Q: What chemical problem does this site pose?

A: The target, an HTH IS408-type domain-containing protein from Eubacteriales, offers nonpolar side chains on helices, bordered by a loop with exposed backbone groups and acidic residues. A binder has to cover the greasy surface while satisfying the polar groups beside it. All structures and effects here come from comparing computed interfaces, and none is measured.

Q: The target sequence is: MVNYREILRLNSLNYTQRQIAASVHSSRNTIREVLEVAAKAGIEWPLDEAATNEVLLATFYPGWNCQ

The starting binder, a nanobody, is: DVQLVESGGGLVQAGGSLRVSCAASGRTYTLVGMGWFRQAPGKEREFVAAINLFTANIYYADSVKGRFTISRDSAKNTVYLQMNSLKPEDTAVYYCAAARKFPKDLVRRLSLYDYWGQGTQVTVSS

Folding the sequences together gives this model.
Amino acid sequence: MVNYREILRLNSLNYTQRQIAASVHSSRNTIREVLEVAAKAGIEWPLDEAATNEVLLATFYPGWNCQ
Amino acid sequence: DVQLVESGGGLVQAGGSLRVSCAASGRTYTLVGMGWFRQAPGKEREFVAAINLFTANIYYADSVKGRFTISRDSAKNTVYLQMNSLKPEDTAVYYCAAARKFPKDLVRRLSLYDYWGQGTQVTVSS
């Protein structure tokens, strides 16, 4: 699973998307997409503890688990 | 679809307290913010309070700061509004609202909210 929380945390510390991609072992395209979706939704660091990676996945990509 | 159901309204004397609740059901994983608006007879619907479900940031109208408290139970997708030191001017129908996007500069705007409850009446007698 993509580490959405870590992506948002590192972005709040002004790491570049390339640096974030290397740190969380995801593509730069994935980082860019996650940061765009989060910004549009008003989801930014710091996050409440209840906003787990599972919750963030469901919010960023509604319908992914819809069955 | 998201459905919002308010409860807990009623009649209370000035200076009293009341707690209203809003339960969200359906595709609740799409929601980023929830809040409360109110509408007194002959007046426009106005912002009362809101909470960002991911950051826990809380917003209040100036008229209710220090008297009203918004909170949530993330496990139950339920938001509460504790209303203390109630005044007759707080008399209104209180509407729960929810939004799929919740930028902080727009949280007080009616147009930001995608889903609305049917409302619960709060009446404060003198």

Both are numbered sequentially, and all mutations are in the binder. The first candidate changes asparagine 52 to lysine in CDR2, where Asn52 hydrogen-bonds to the backbone of target Gly42. Does complementarity improve?

A: No, predicted binding is far worse, and no reliable complex forms. Lysine is probably too long to make the same short-range bond.

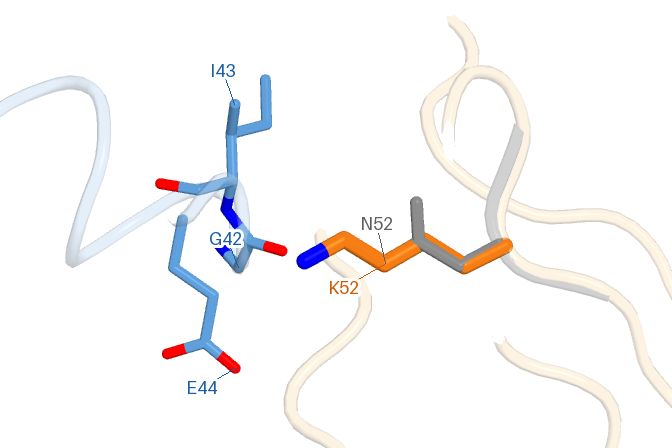
Asparagine 52 to lysine, overlaid on the parent pose near target Gly42, Ile43 and Glu44, with the old side chain gray, the new one orange and target residues blue. Dashes in these pictures mark polar contacts in a single prediction; some don't hold up in repeat predictions, and the text doesn't count them.

Q: In CDR3, Phe102 makes a backbone-to-backbone hydrogen bond with target Ala41. Which way does affinity move with phenylalanine 102 to alanine?

A: Predicted affinity stays about level, so the parent sequence stands. Alanine keeps the bond, suggesting that the ring adds little.

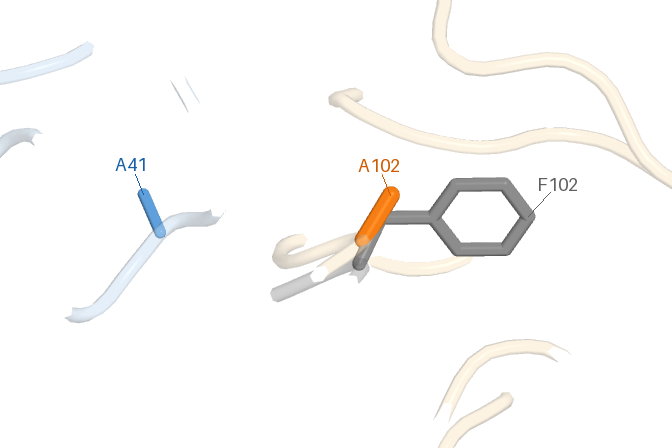
Phenylalanine 102 to alanine, beside target Ala41.

Q: Tyr29 in CDR1 rests on target Ala58 and Pro62 and bonds through its backbone to Thr59. Phe54 in CDR2 covers target Ile43, Ala51, Val55, Leu56 and Thr59, and pairs backbones with Asp48. Would ordering tyrosine 29 to threonine with phenylalanine 54 to proline give me a better binder?

A: No, a far worse one is predicted, with no dependable placement. Two aromatic surfaces go, and proline restricts the backbone and lacks an amide hydrogen. Either mutation could be responsible.

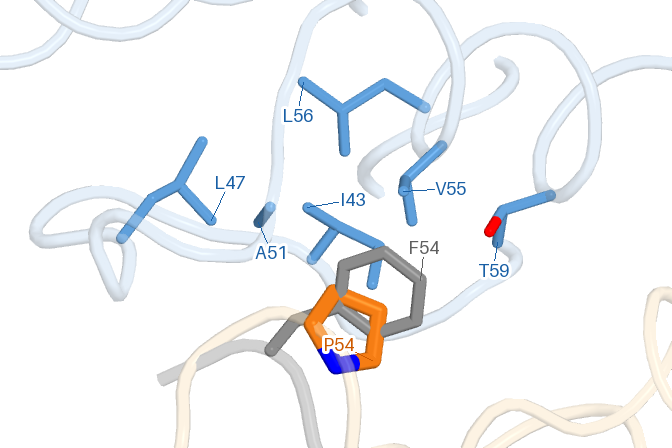
Phenylalanine 54 to proline, near target Ile43, Ala51, Val55 and Leu56.

Q: Lys101 in CDR3 lies against target Ala41, where Phe102 makes its backbone bond. Does lysine 101 to threonine with phenylalanine 102 to alanine improve the fit?

A: Yes, predicted binding improves, and this becomes the parent sequence. Both contacts persist. Since the alanine alone was neutral, threonine probably supplies the gain, perhaps by making the same contact with a less flexible side chain.

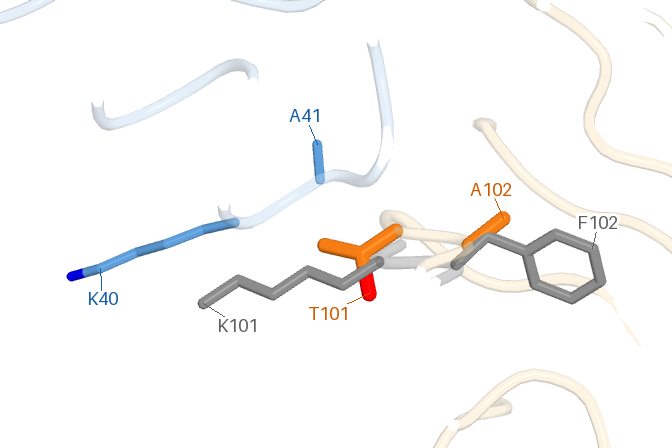
Lysine 101 to threonine and phenylalanine 102 to alanine, beside target Lys40 and Ala41.

Q: Thr55 in CDR2 only grazes target Gly42, Glu44, Pro46 and Asp48. Where does threonine 55 to leucine take affinity?

A: Far downward in the prediction, which finds no convincing pose. Leucine's forked end may fit poorly against this target loop.

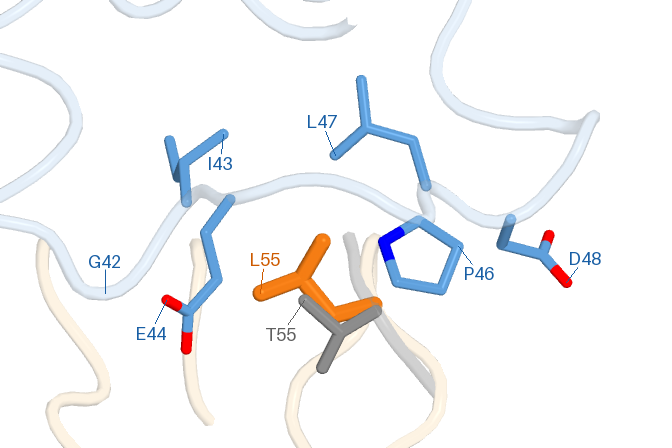
Threonine 55 to leucine, overlaid on the parent pose near target Gly42, Glu44, Pro46 and Asp48.

Q: Tyr29 sits on target Ala58 and Pro62, while in CDR3 Arg100 brushes target Ala41 and Thr101 presses on it. Would tyrosine 29 to phenylalanine, arginine 100 to valine and threonine 101 to glutamine make a better binder?

A: No, an equivalent one is predicted, and the parent sequence stays. All three keep their contacts, and binder Thr55 settles against target Glu44. The tyrosine hydroxyl appears dispensable.

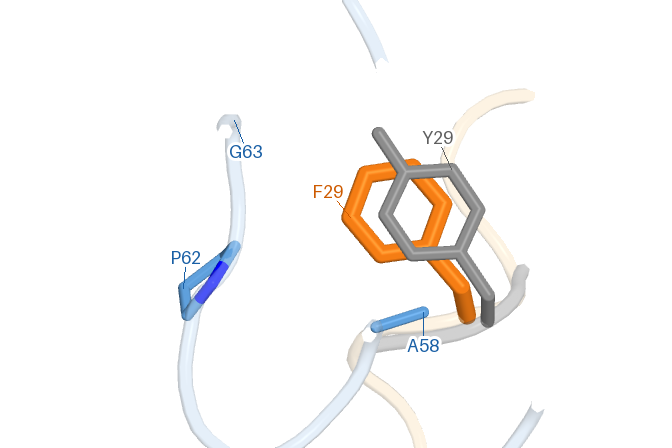
Tyrosine 29 to phenylalanine, near target Ala58 and Pro62.

Q: Thr101 contacts target Ala41, and its CDR3 neighbor Pro103 skims target Lys40, Ala41 and Gly42. Does threonine 101 to tyrosine with proline 103 to alanine improve complementarity?

A: No, predicted binding worsens. Tyr101 reaches target Lys40 as well as Ala41, and Ala103 still only skims the surface, so the contacts do not explain the loss. Removing proline may loosen the loop.

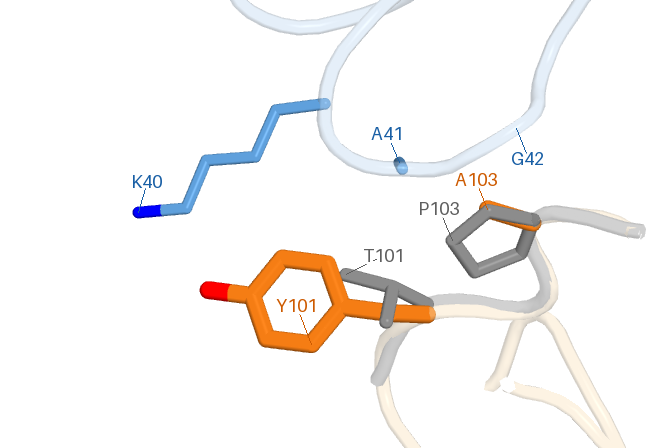
Threonine 101 to tyrosine and proline 103 to alanine, beside target Lys40, Ala41 and Gly42.

Q: Arg27 in CDR1 has no steady contact, Phe54 covers the nonpolar patch around target Ile43, and Arg100 brushes target Ala41. How does affinity respond to arginine 27 to methionine, phenylalanine 54 to valine and arginine 100 to phenylalanine?

A: It is predicted to fall sharply, leaving no trustworthy pose. Valine may cover too little of the patch, but three simultaneous mutations obscure the cause.

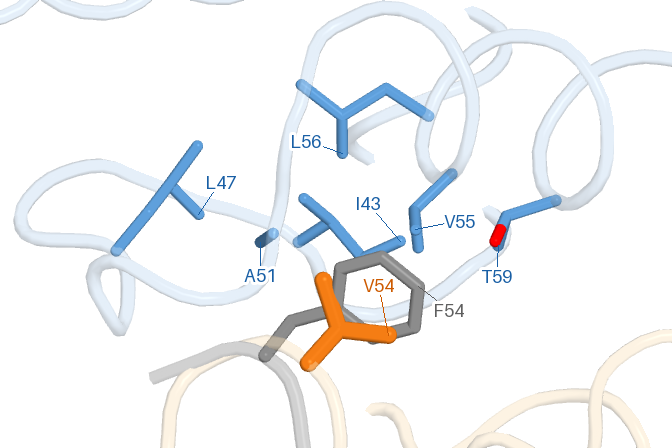
Phenylalanine 54 to valine, near target Ile43, Ala51, Val55 and Leu56.

Q: With Phe54 on that patch, Thr101 on target Ala41 and Arg108 of CDR3 making no lasting contact, should I order phenylalanine 54 to isoleucine, threonine 101 to glutamate and arginine 108 to glycine?

A: No, the predicted binder is far worse and has no settled position. Glycine might destabilize CDR3, and the set makes the binder more negative near an acidic target loop, but no single mutation can be blamed.

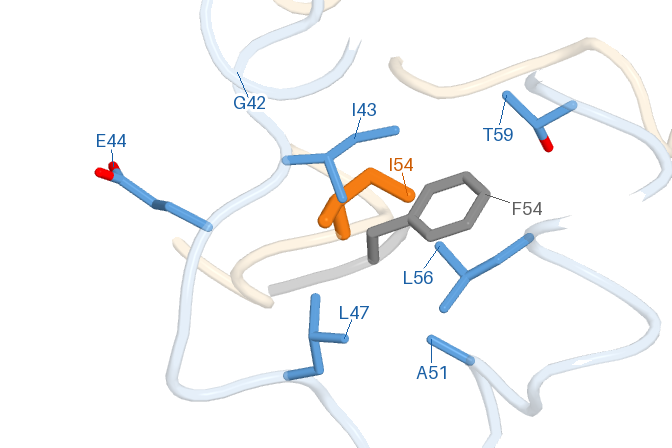
Phenylalanine 54 to isoleucine, overlaid on the parent pose near target Ile43, Ala51 and Leu56.

Q: Arg27 makes no consistent contact. Does arginine 27 to leucine improve the interface?

A: No, predicted binding is essentially unchanged, so the parent sequence remains. Leucine does not engage the target either.

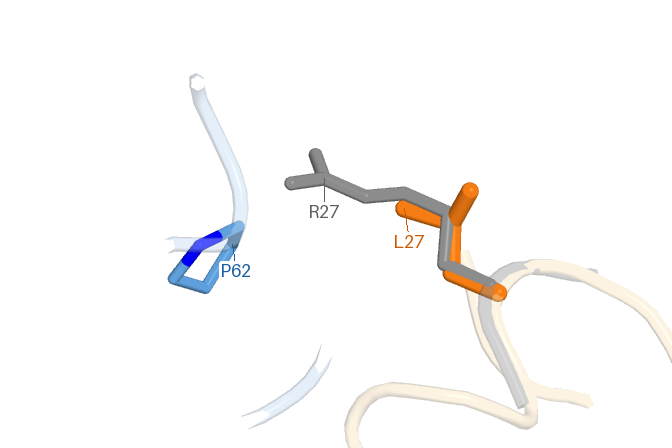
Arginine 27 to leucine, with target Pro62.

Q: Thr55 grazes the target loop around Glu44, and Arg100 is just in reach of target Ala41. Which way does affinity go with threonine 55 to tyrosine and arginine 100 to tryptophan?

A: Steeply downward, by prediction, with no credible complex. One or both large rings may crowd the edge of the interface.

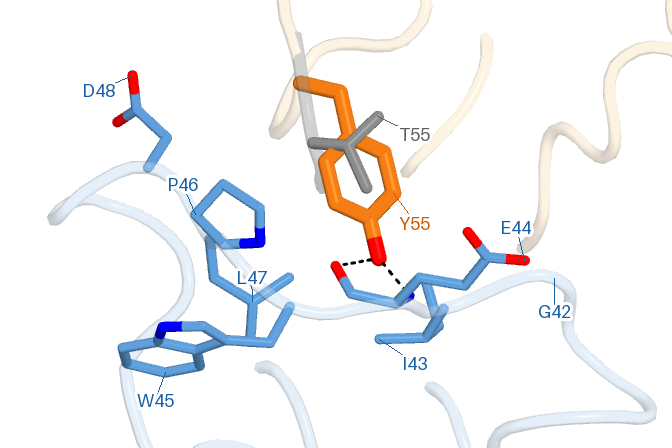
Threonine 55 to tyrosine, near target Gly42, Glu44, Pro46 and Asp48.

Q: In CDR1, Thr30 lightly touches target Pro62 and Val32 leans on target Ile43. Would threonine 30 to glutamate with valine 32 to leucine give me a better binder?

A: No, a far worse one is expected, and its placement is uncertain. Glutamate brings charge to a nonpolar neighbor and leucine needs more room; either could disrupt the fit.

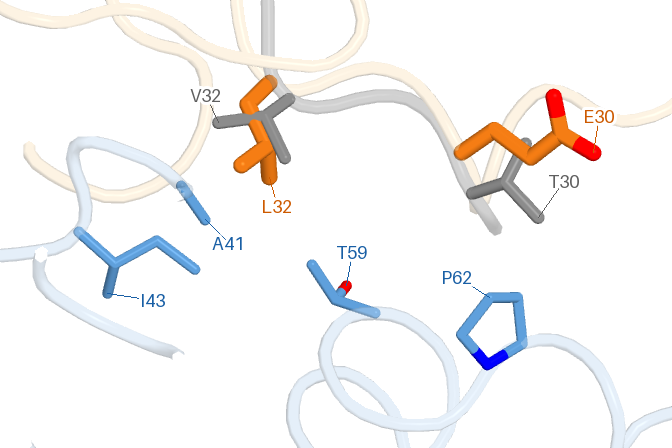
Threonine 30 to glutamate and valine 32 to leucine, near target Ala41, Ile43, Thr59 and Pro62.

Q: Tyr29 lies on target Ala58 and Pro62, Phe54 spans the patch around target Ile43, and Thr55 grazes the adjacent loop. Do tyrosine 29 to methionine, phenylalanine 54 to leucine and threonine 55 to methionine improve complementarity?

A: Yes, predicted binding improves greatly, making this the parent sequence. Met29 contacts target Glu54, Val55 and Ala58, while Leu54 covers just target Ile43 and Ala51; both keep their backbone bonds. Met55 lies against target Ile43 and Glu44, and binder Pro103 now meets target Ala41. Unbranched, flexible methionine may fit where leucine at binder position 55 did not, though the credit belongs to the set.

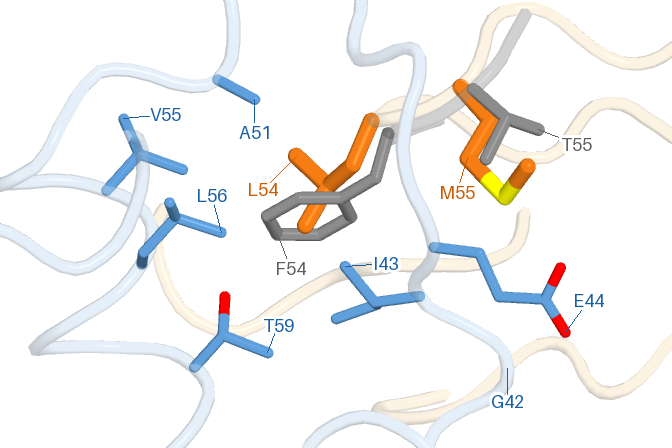
Phenylalanine 54 to leucine and threonine 55 to methionine, near target Ile43, Glu44 and Ala51.

Q: Val32 contacts target Ile43, and Ala102 bonds to the backbone of target Ala41. Where does affinity move with valine 32 to arginine and alanine 102 to valine?

A: Far downward in the prediction, without a reliable pose. Arginine puts a long, charged side chain against a nonpolar one, making it the likelier cause, though it is not isolated.

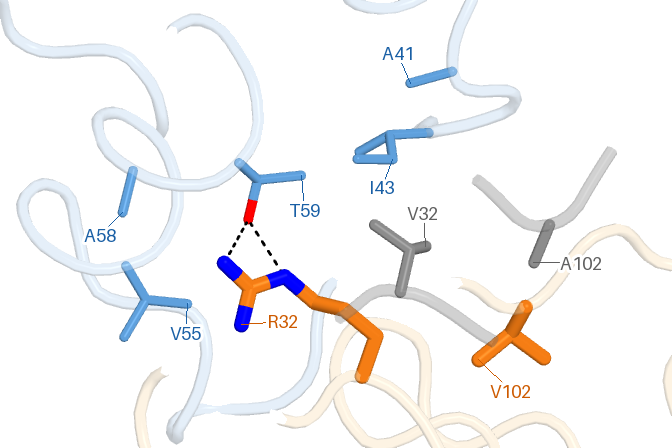
Valine 32 to arginine and alanine 102 to valine, near target Ala41, Ile43 and Thr59.

Q: Leu54 sits on target Ile43 and Ala51, Arg100 now grazes target Thr59, and Pro103 rests on target Ala41. Would ordering leucine 54 to phenylalanine, arginine 100 to serine and proline 103 to threonine get me a better binder?

A: No, a far worse one is predicted, with no clear binding position. Phenylalanine fitted here earlier, so suspicion falls on CDR3, where a proline that probably shapes the loop is lost.

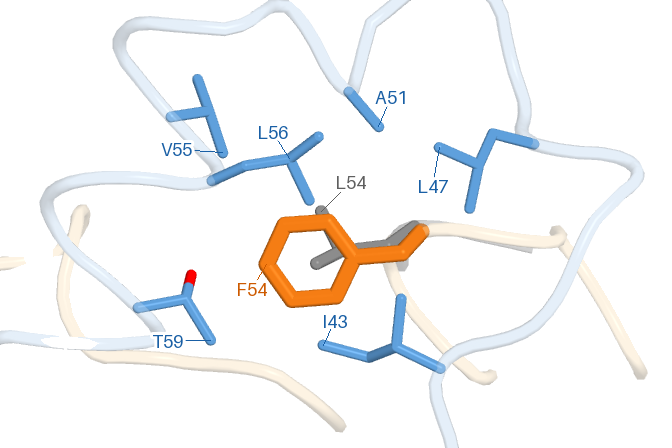
Leucine 54 to phenylalanine, overlaid on the parent pose near target Ile43, Ala51, Val55 and Leu56.

Q: Leu54 touches target Ile43 and Ala51, while Thr101 and Ala102 meet target Ala41. Do leucine 54 to phenylalanine, threonine 101 to glutamate and alanine 102 to phenylalanine improve the fit?

A: No, predicted binding is about the same, and the parent sequence stands. Phe54 regains the wider patch, Glu101 forms a salt bridge with target Lys40, Phe102 keeps the backbone bond, and Val32 reaches target Ala41. However, Met29 loses target Glu54 and Val55, and Pro103 loses target Ala41. The gains and losses may cancel.

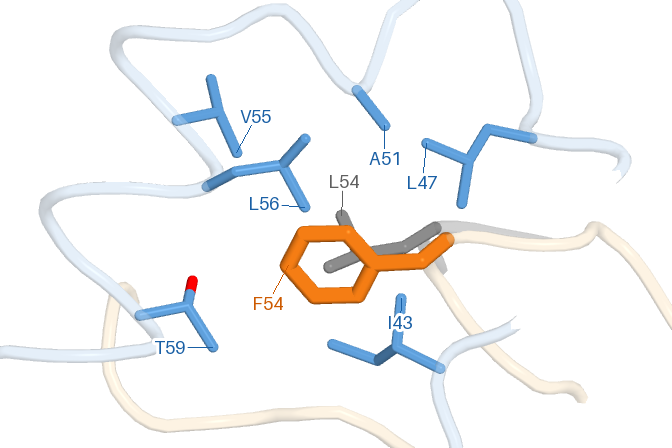
Leucine 54 to phenylalanine, near target Ile43, Ala51, Val55, Leu56 and Thr59.

Q: Val32 rests on target Ile43. Which way does affinity move with valine 32 to leucine alone?

A: Sharply downward, as predicted from a complex that no longer settles. One extra carbon and a shifted branch are enough, suggesting a tight space.

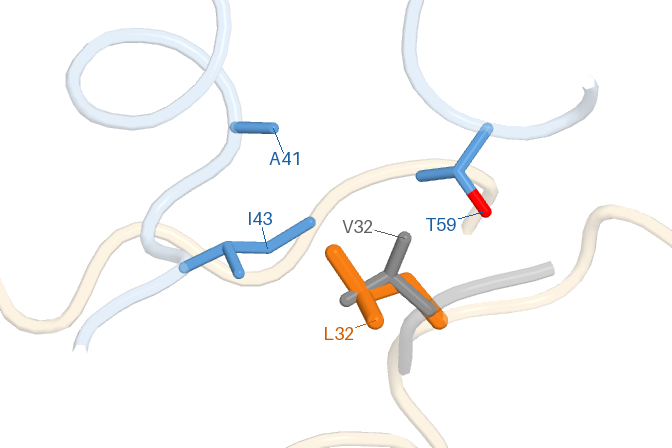
Valine 32 to leucine, near target Ala41, Ile43 and Thr59.

Q: Leu54 contacts target Ile43 and Ala51 and pairs backbones with Asp48. Would leucine 54 to isoleucine give me a better binder?

A: Yes, a better one is predicted, and it becomes the parent sequence. Ile54 keeps target Ile43 and the backbone bond but releases Ala51. Binder Pro103 gains target Gly42, while Met29 loses target Glu54 and Val55. The contacts do not clearly explain the gain; isoleucine's branch near the backbone may steady the loop. Its earlier failure therefore probably reflects the accompanying mutations or the different parent sequence.

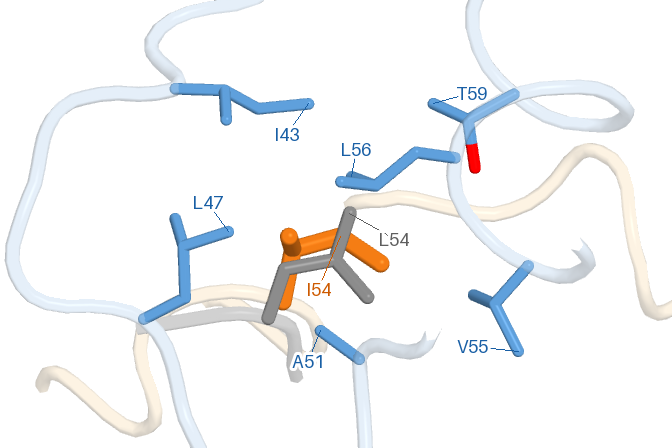
Leucine 54 to isoleucine, near target Ile43, Ala51, Val55 and Leu56.

Q: Which candidate is best overall?

A: That one, with a confidently modelled interface and far better predicted binding than the start. It carries Met29, Ile54, Met55, Thr101 and Ala102, and reads: DVQLVESGGGLVQAGGSLRVSCAASGRTMTLVGMGWFRQAPGKEREFVAAINLIMANIYYADSVKGRFTISRDSAKNTVYLQMNSLKPEDTAVYYCAAARTAPKDLVRRLSLYDYWGQGTQVTVSS

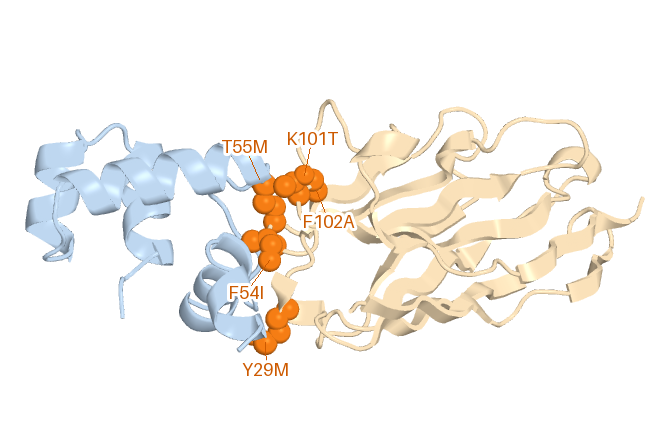
The final complex, with the target pale blue, the binder pale orange and side chains that differ from the start as orange spheres.

Q: What does this target want from a binder?

A: The predictions favor hydrogen bonds to the target backbone, from the side chain of binder Asn52 to Gly42 and from the backbones of binder positions 54 and 102 to Asp48 and Ala41. Around target Ile43, they favor a compact valine at binder position 32, a nonpolar residue at 54, with isoleucine ahead of leucine, and methionine at 55. At the edges, binder Met29 and Thr30 rest on target Ala58 and Pro62, while a small Thr101 and a rigid Pro103 cover target Ala41. Binder position 102 accepts alanine or phenylalanine, and 27 accepts arginine or leucine.

The predictions disfavor lysine at binder position 52 and leucine at 32 or 55. Replacing Pro103 or putting a large ring at 100 also looks risky, although those mutations appear only in combinations. A close fit seems to matter more than a longer list of contacts.